# Designing a minibinder for a Bifidobacterium reductase

A tryptophan, with its broad double ring, is the landmark of this site on an NADPH-dependent reductase from Bifidobacterium. We follow mutants of a 70-residue minibinder, each made from the running best and compared with it. Every structure, gain, loss and tie here is a computational estimate rather than a measurement.

Target sequence: MTKLLFVVGSLHKNGFNHQLADEAKTLIGDRAEVEFLDYTDVPFFDQDVEFPNPPAAVDAARKAVVEADGVWIFSPEYNYSYPGVLKNLLDWLSRPLEPFPAESASVLAGKKVAISSVAGQSAGAGTRAKLNEVLGFNKAELLPVDEQAGFALAPEAWGTGKLGLTDEDKAKLAAEADAFLKFVEE

Starting binder: SEEQERKMESMRRLAEKYPAHRQAILNELALMEANPDKIPGLIDSLMMQLAESPEGAPPELFADLLAARS

Predicted starting complex, target first:
């Protein structure tokens, strides 16, 4: 069975981007096994602790990425970019697995990745642009940009805390899910 | 512009009105002062950061931020 790793760009379990990820899981149904990455305990990146044994939380995140057939990132947009906690995770995931002179790729190289966002009026265009840039630099295989969905939060949702996707929004997210499953299974 | 200055003044008033969120509002205001052409997006960023925080924010703060954005 296809295995997908969901990475939410903020750590709050009830945030809008976590709700988007929950909806994506519902839309996928039985077509894939979905695991949410818990990277709460990943420490700030520090080369002094990278080798010989990285922090256990880093090892766990790397293992989850390796075992997944695809990674789907759901990110808010903070200051026209993605959150610092997600950047820190990606800094760790971008590192080669062994020190010089052994040459090893990072777990991101060749990994199939999709990106979605819930944000304000930009629909997260900035966070998706910056994520495509950093993941592309790290040789991830990105779902084409025109298949990546972004959602502008409805004004009332800010007060209720509930995402409240319209039928059109759900169809858009389902289209990304369908495209990503096809992309991963190629 | 006058509209940009009015939005920043609204943010200053909101920092006074919401003491529990004063520092978060003032931090974003500093970005707005440095990037006045980005003010609506920076208000959206503040709202998203508040909404994604475990502490959250009162619904009236979101209503006030939406008004300042518009």
């Amino acid at each position: 069975m296809t295995k997908l790793l969901f990475v939410v760009g903020s750590l709050h379990k009830n945030g809008f981007n976590h709700q988007l990820a929950d909806e994506a899981k519902t839309l996928i149904g039985d077509r894939a096994e979905v695991e949410f990455l818990d990277y709460t305990d990943v420490p700030f990146f520090d080369q002094d602790v990278e080798f010989p044994n990285p922090p256990a939380a880093v090892d766990a995140a790397r293992k989850a990425v390796v075992e997944a057939d695809g990674v789907w990132i759901f990110s808010p947009e903070y200051n026209y970019s993605y959150p610092g906690v997600l950047k820190n995770l990606l800094d760790w995931l971008s590192r080669p697995l062994e020190p010089f002179p052994a040459e090893s790729a990072s777990v991101l190289a060749g990994k199939k990745v999709a990106i979605s966002s819930v944000a304000g009026q930009s629909a997260g265009a900035g966070t998706r642009a910056k994520l495509n840039e950093v993941l592309g630099f790290n040789k991830a295989e990105l779902l084409p940009v025109d298949e990546q969905a972004g959602f502008a939060l409805a004004p009332e949702a800010w007060g209720t805390g509930k995402l409240g996707l319209t039928d059109e929004d759900k169809a858009k997210l389902a289209a990304e899910a369908d495209a990503f499953l096809k992309f991963v299974e190629e | 512009s006058e509209e940009q200055e009015r939005k920043m003044e609204s943010m200053r008033r909101l920092a006074e009105k919401y003491p529990a969120h004063r520092q978060a509002i003032l931090n974003e205001l500093a970005l707005m002062e440095a990037n006045p052409d980005k003010i609506p997006g920076l208000i959206d960023s503040l709202m998203m950061q508040l909404a994604e925080s475990p502490e959250g924010a009162p619904p009236e703060l979101f209503a006030d931020l939406l008004a300042a954005r518009s």

Mutations always refer to the binder.

## 1. P54S

Problem: Does P54S, in a loop, weaken the predicted interaction with the target?

Solution: Yes, it weakens the modelled interaction, so the starting design stays. Pro54 only grazes the target's His12, yet the serine mutant cannot be placed reliably. So faint a contact does not explain the loss.

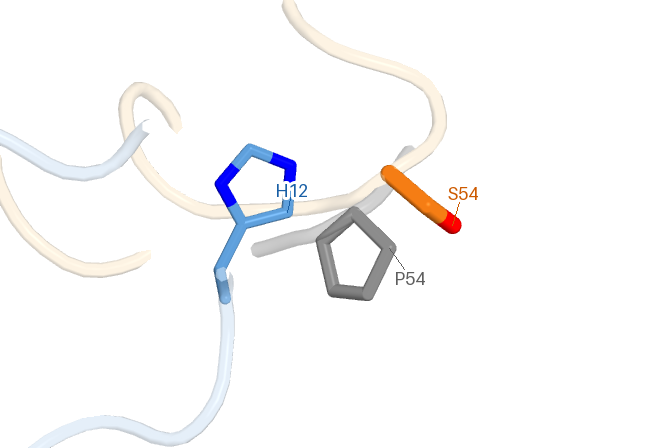
P54S near the target's His12, with the old side chain gray, the new one orange and target residues blue. The close-ups each come from a single predicted structure, whose polar contacts are dashed; the discussion ignores those that don't recur across predictions.

## 2. E28Q

Problem: What would you expect E28Q, in helix 2, to do to binding, if anything?

Solution: It is predicted to strengthen it, and the mutant becomes the running best. Glu28 hardly reaches the target's Asn79, whereas Gln28 hydrogen-bonds to it. An amide can both donate and accept hydrogen bonds, which probably suits an asparagine partner.

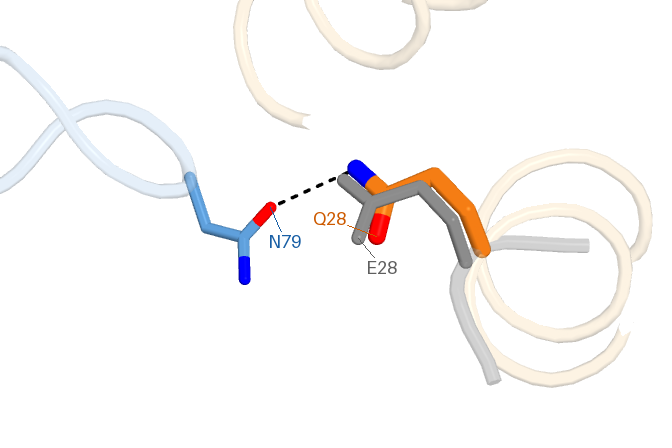
E28Q beside the target's Asn79.

## 3. M48V+L66V

Problem: You are deciding whether to order M48V+L66V. Should it bind better or worse than the running best?

Solution: Far worse, by prediction, so we drop it. In helix 3, Met48 nestles among the target's Phe16, Pro76, Tyr78, Val118, Ala119 and Trp158. In helix 4, Leu66 rests on the target's Pro155 and Trp158. The mutant has no dependable pose. Valine may be too short for either place, but the two mutations cannot be separated.

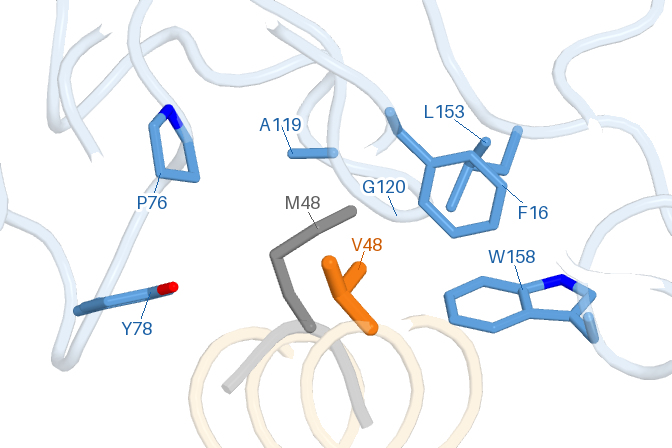
M48V amid the target's Phe16, Pro76, Tyr78, Ala119 and Trp158.

## 4. Q23A

Problem: Does Q23A, in helix 2, strengthen the binder's hold?

Solution: Yes, it strengthens predicted binding and is carried forward. Neither side chain makes lasting contact with the target, so the interface offers no explanation. Alanine favors helices and might steady the binder's own fold.

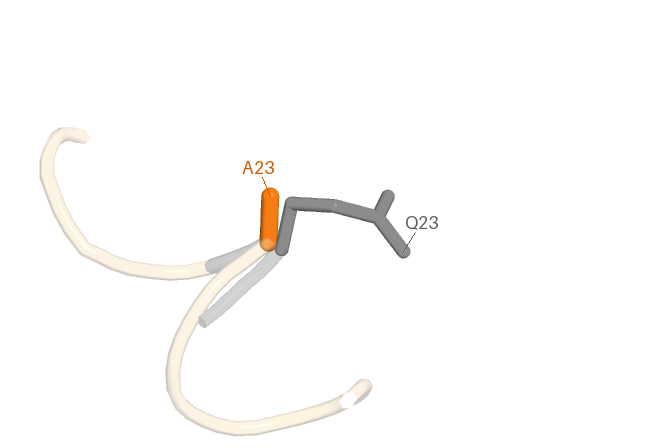
Q23A, with no target residue close enough to draw.

## 5. E52D+D64E

Problem: Is E52D+D64E expected to be a stronger binder?

Solution: Yes, it is modelled as stronger, and both mutations stay. Glu52, in helix 3, lies against the target's Ser10 and Gly15 and hydrogen-bonds to Ser10, Asn17 and the backbone of Phe16 and Asn17. The shorter Asp52 instead leans on the target's Tyr78 and hydrogen-bonds to it, while the binder's Ala51 leaves the target's Trp158.

Position 64, in helix 4, has no steady contact either way. The switch to tyrosine may help, but neither mutation is tested alone.

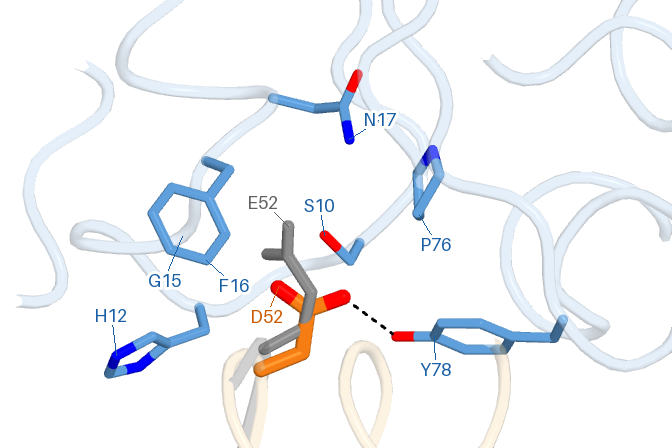
E52D among the target's Ser10, Gly15, Phe16, Asn17 and Tyr78.

## 6. D52K

Problem: Does D52K weaken the interaction?

Solution: Yes, the predicted interaction weakens greatly, so Asp52 stays. Aspartate hydrogen-bonds to the target's Tyr78, while the lysine mutant finds no reliable placement. Both acids tried here form hydrogen bonds, suggesting that this spot wants an acceptor, which a long, positive lysine cannot supply.

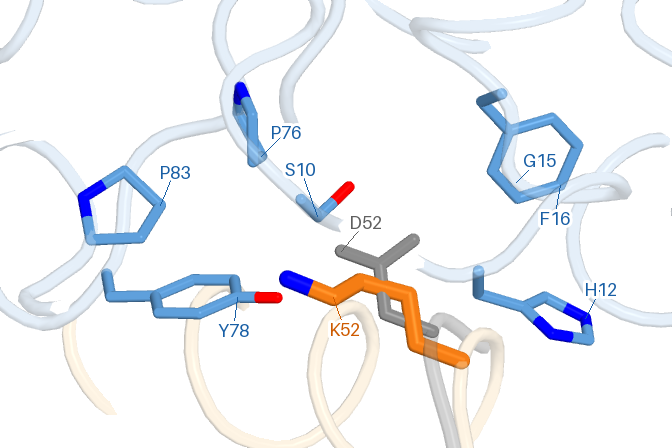
D52K laid onto the earlier design's pose, near the target's Ser10, Phe16 and Tyr78.

## 7. P54L

Problem: What, if anything, would you expect P54L to do to binding strength?

Solution: Probably nothing: the prediction is about the same, and Pro54 stays. Leucine settles against the target's His12, which proline only brushes, and the binder's Leu42 gains contact with the target's Asn79. Added contact need not bring a better outcome.

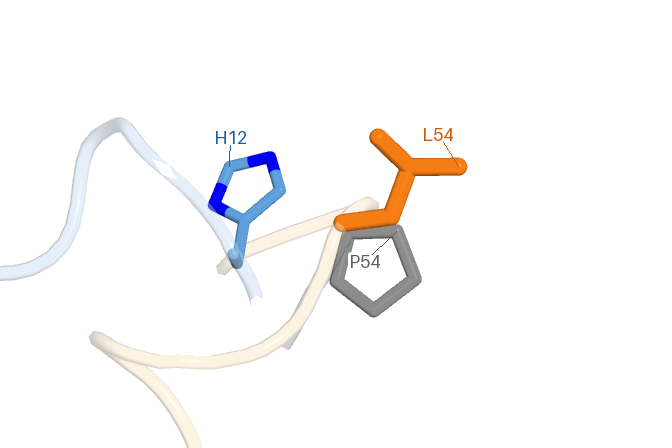
P54L beside the target's His12.

## 8. D44N+F62I

Problem: Before ordering D44N+F62I, would you expect better or worse binding?

Solution: Much worse; computed binding drops and we keep neither mutation. Asp44, in helix 3, hydrogen-bonds to the backbone of the target's Gln121. Asn44 loses that bond, though it still touches the target's Gly120 and now reaches Trp158. In helix 4, Ile62 meets that tryptophan as Phe62 does.

The binder's Lys38 and Gly41 also lose backbone hydrogen bonds to the target's Tyr80, and the binder's Leu42 slips off it. Either mutation might shift the binder.

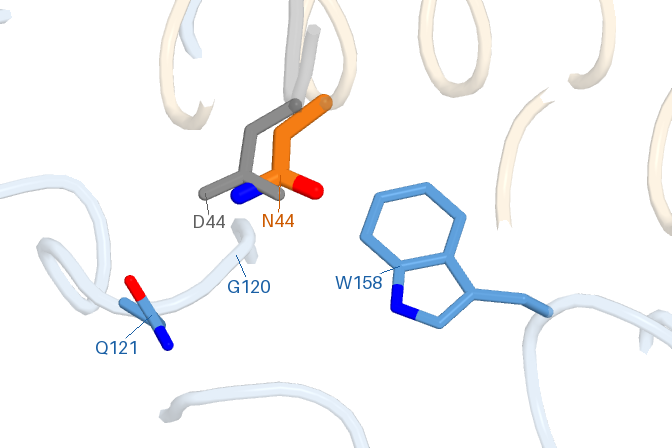
D44N near the target's Gly120, Gln121 and Trp158.

## 9. L42E+F62H

Problem: Does L42E+F62H strengthen how the binder holds on?

Solution: No, predicted binding gets far weaker, and the running best stands. Leu42, in helix 3, covers the target's Tyr80, and Phe62 lies against the target's Trp158. With both replaced, the pose is uncertain. More polar side chains probably suit these aromatic surfaces poorly, though either could be responsible.

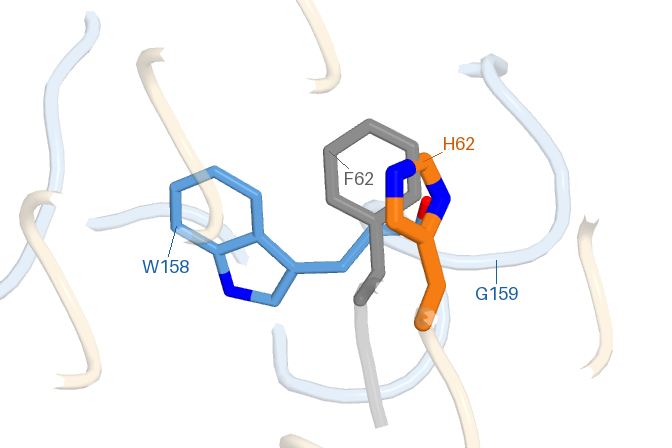
F62H near the target's Trp158 and Gly159.

## 10. L26E+Q49N

Problem: Is L26E+Q49N a stronger binder?

Solution: No, it is predicted to be much weaker and is set aside. Position 26, in helix 2, has no steady target contact before or after. In helix 3, Asn49 touches the target's Tyr78 just as Gln49 does. However, the binder's Ser45 loses packing and a hydrogen bond with the target's Asn79, and its Gly41 loses the backbone bond to the target's Tyr80. The damage may be indirect, perhaps through a disturbed fold.

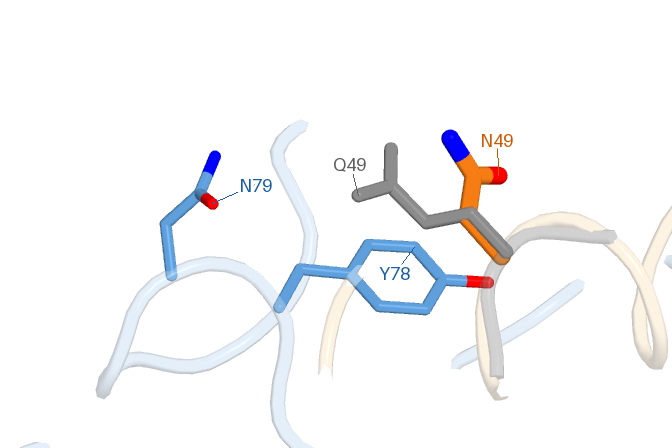
Q49N beside the target's Tyr78 and Asn79.

## 11. L66K

Problem: Does L66K weaken the interaction?

Solution: Yes, sharply in the prediction, so Leu66 stays. Leucine sits against the target's Pro155 and Trp158, whereas lysine only skims Pro155. The Gly41 bond to the target's Tyr80 and Ser45's packing against the target's Asn79 also disappear. This mutation stands alone, and it suggests the patch needs a substantial nonpolar side chain.

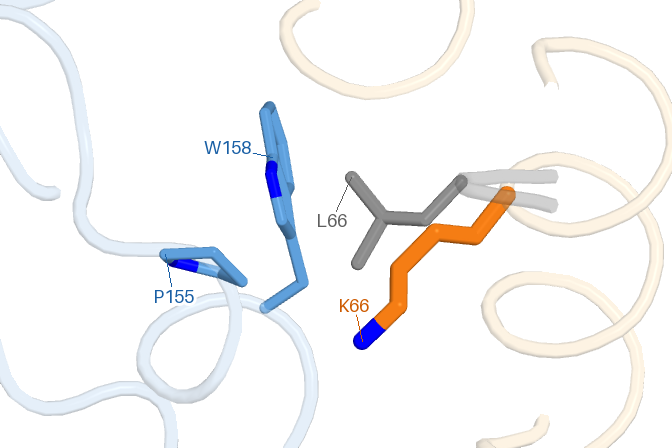
L66K near the target's Pro155 and Trp158.

## 12. Q28M

Problem: What would you expect Q28M to do to binding?

Solution: It is predicted to weaken it greatly, so Gln28 remains. Methionine loses the hydrogen bond to the target's Asn79 and finds no steady replacement. The binder's Gly41 and Leu42 also lose contacts with the target's Tyr80, and its Ser45 stops packing against Asn79. Methionine is similar in size to glutamine, so the amide is probably what matters.

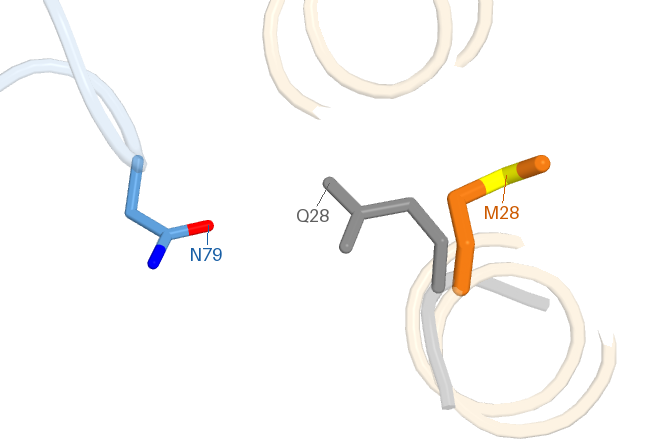
Q28M near the target's Asn79.

## 13. S53P

Problem: Suppose you could order S53P. Should it bind better or worse than the running best?

Solution: Far worse, according to the prediction, so we keep serine. Ser53, in the loop after helix 3, scarcely touches the target's His12, yet the mutant has no trustworthy pose. Proline restricts the backbone and may distort the helix end beside the binder's Asp52.

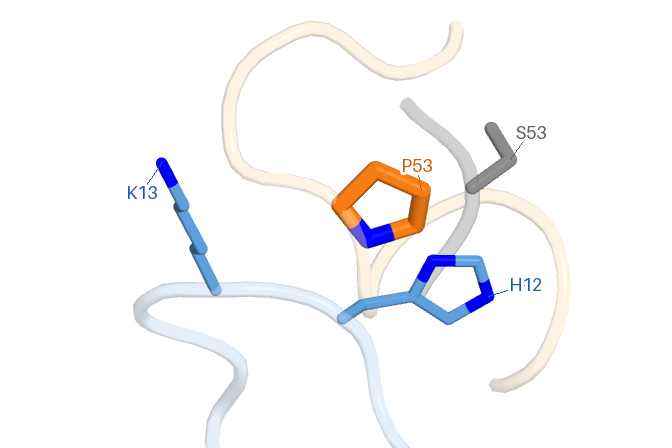
S53P near the target's His12 and Lys13.

## 14. Q28R+Q49N

Problem: Does Q28R+Q49N strengthen the binder's grip?

Solution: No, modelled binding gets much weaker, and both glutamines stay. Gln28 bonds to the target's Asn79 and Gln49 rests on the target's Tyr78, but the mutant cannot be positioned with confidence. Arginine may be too long for its place. Still, Q49N appears in both this loss and that of mutant 10, so arginine cannot take sole blame.

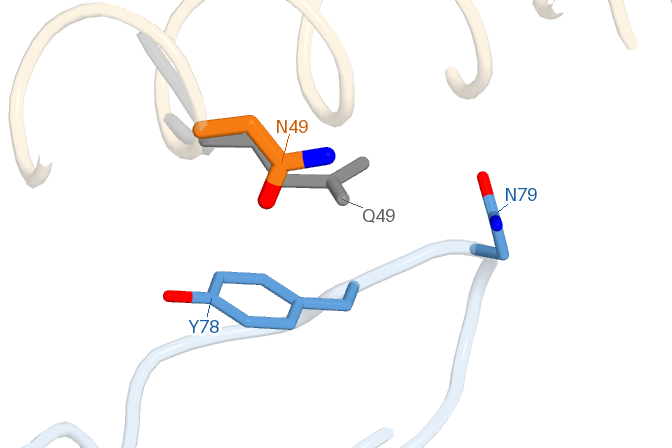
Q49N laid onto the earlier design's pose, beside the target's Tyr78 and Asn79.

## 15. N27D+P54E

Problem: Is N27D+P54E a stronger binder?

Solution: Yes, it is computed to be stronger and becomes the running best. Position 27, in helix 2, makes no steady target contact either way, and Glu54 grazes the target's His12 much as proline does. Both mutations add negative charge, but the contacts do not explain the gain or show which one produces it.

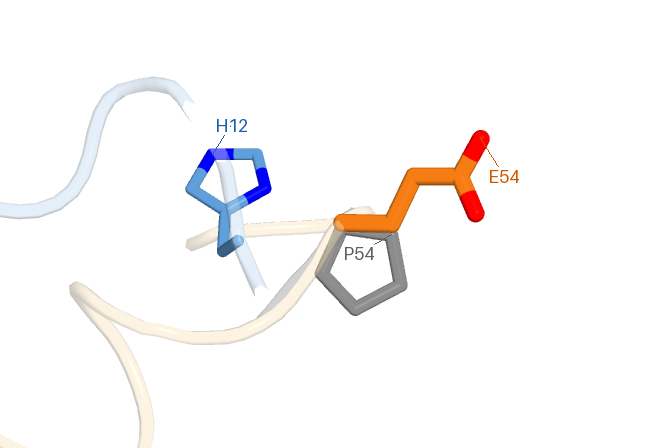
P54E near the target's His12.

## 16. M47W+D52H

Problem: Does M47W+D52H weaken the interaction?

Solution: Yes, the predicted interaction is far weaker, and neither mutation is kept. In the running best, Met47 of helix 3 touches the target's Trp158, and Asp52 hydrogen-bonds to the target's Ser10 and Tyr78. The mutant lacks a reliable pose. Added bulk, the missing acid or both could be the cause.

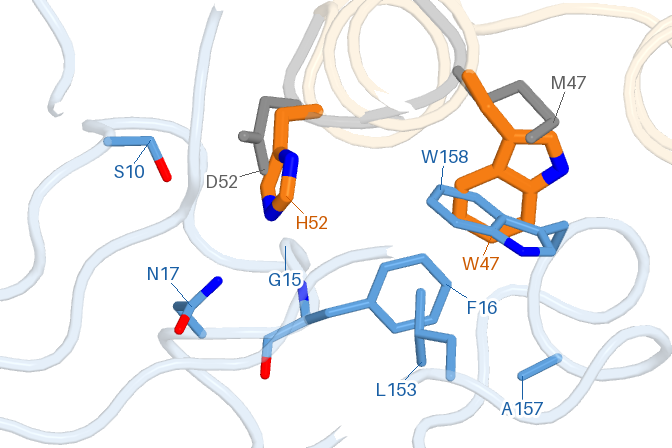
M47W+D52H laid onto the earlier design's pose, near the target's Ser10, Phe16, Asn17 and Trp158.

## 17. L42A+M47I

Problem: What would you expect from L42A+M47I?

Solution: A large drop in predicted binding, leaving the running best unchanged. Leu42 lies across the target's Asn79 and Tyr80, and Met47 meets the target's Trp158. No dependable placement emerges for the mutant. Alanine may leave a gap and branched isoleucine may fit less easily than methionine, but their effects are not separated.

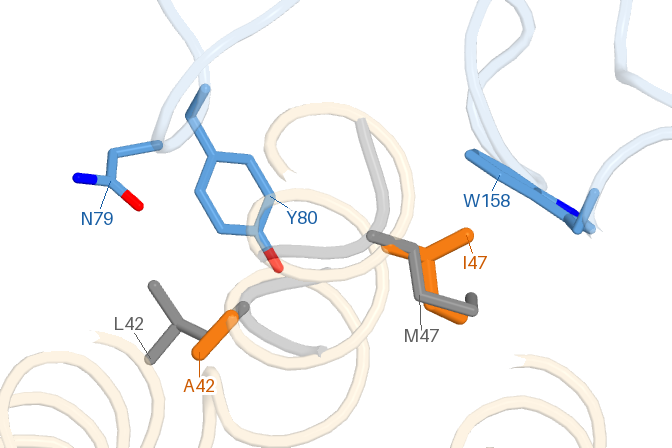
L42A+M47I laid onto the earlier design's pose, near the target's Asn79, Tyr80 and Trp158.

## The final design

The overall best is mutant 15, carrying Q23A+N27D+E28Q+E52D+P54E+D64E. It is predicted to bind far better than the starting design, with a confidently modelled interface.

Final binder: SEEQERKMESMRRLAEKYPAHRAAILDQLALMEANPDKIPGLIDSLMMQLADSEEGAPPELFAELLAARS

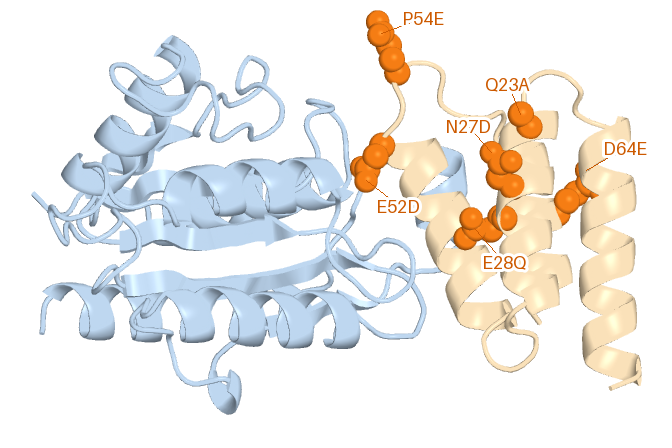
The final complex, with the target pale blue, the binder pale orange and side chains that differ from the start as orange spheres.

## What this target wants

The predictions favor nonpolar cover for the target's Trp158, supplied by the binder's Met47, Met48, Phe62 and Leu66, with Met48 also reaching the target's Phe16, Pro76 and Tyr78. The binder's Leu42 similarly covers the target's Tyr80. Of these positions, only 66 is tested alone.

Around that packing, they favor well-matched polar groups. An amide at binder position 28 pairs with the target's Asn79, as does the binder's Ser45. An acid at position 52, aspartate in the best design, meets the target's Ser10 and Tyr78. The favored design also keeps Asp44 bonded to the target's Gln121 backbone and Gln49 against the target's Tyr78.

The predictions argue against lysine at binder positions 52 and 66, methionine at 28, proline at 53 and serine at 54. Paired mutations that shrink the nonpolar contacts or make them polar also fare badly.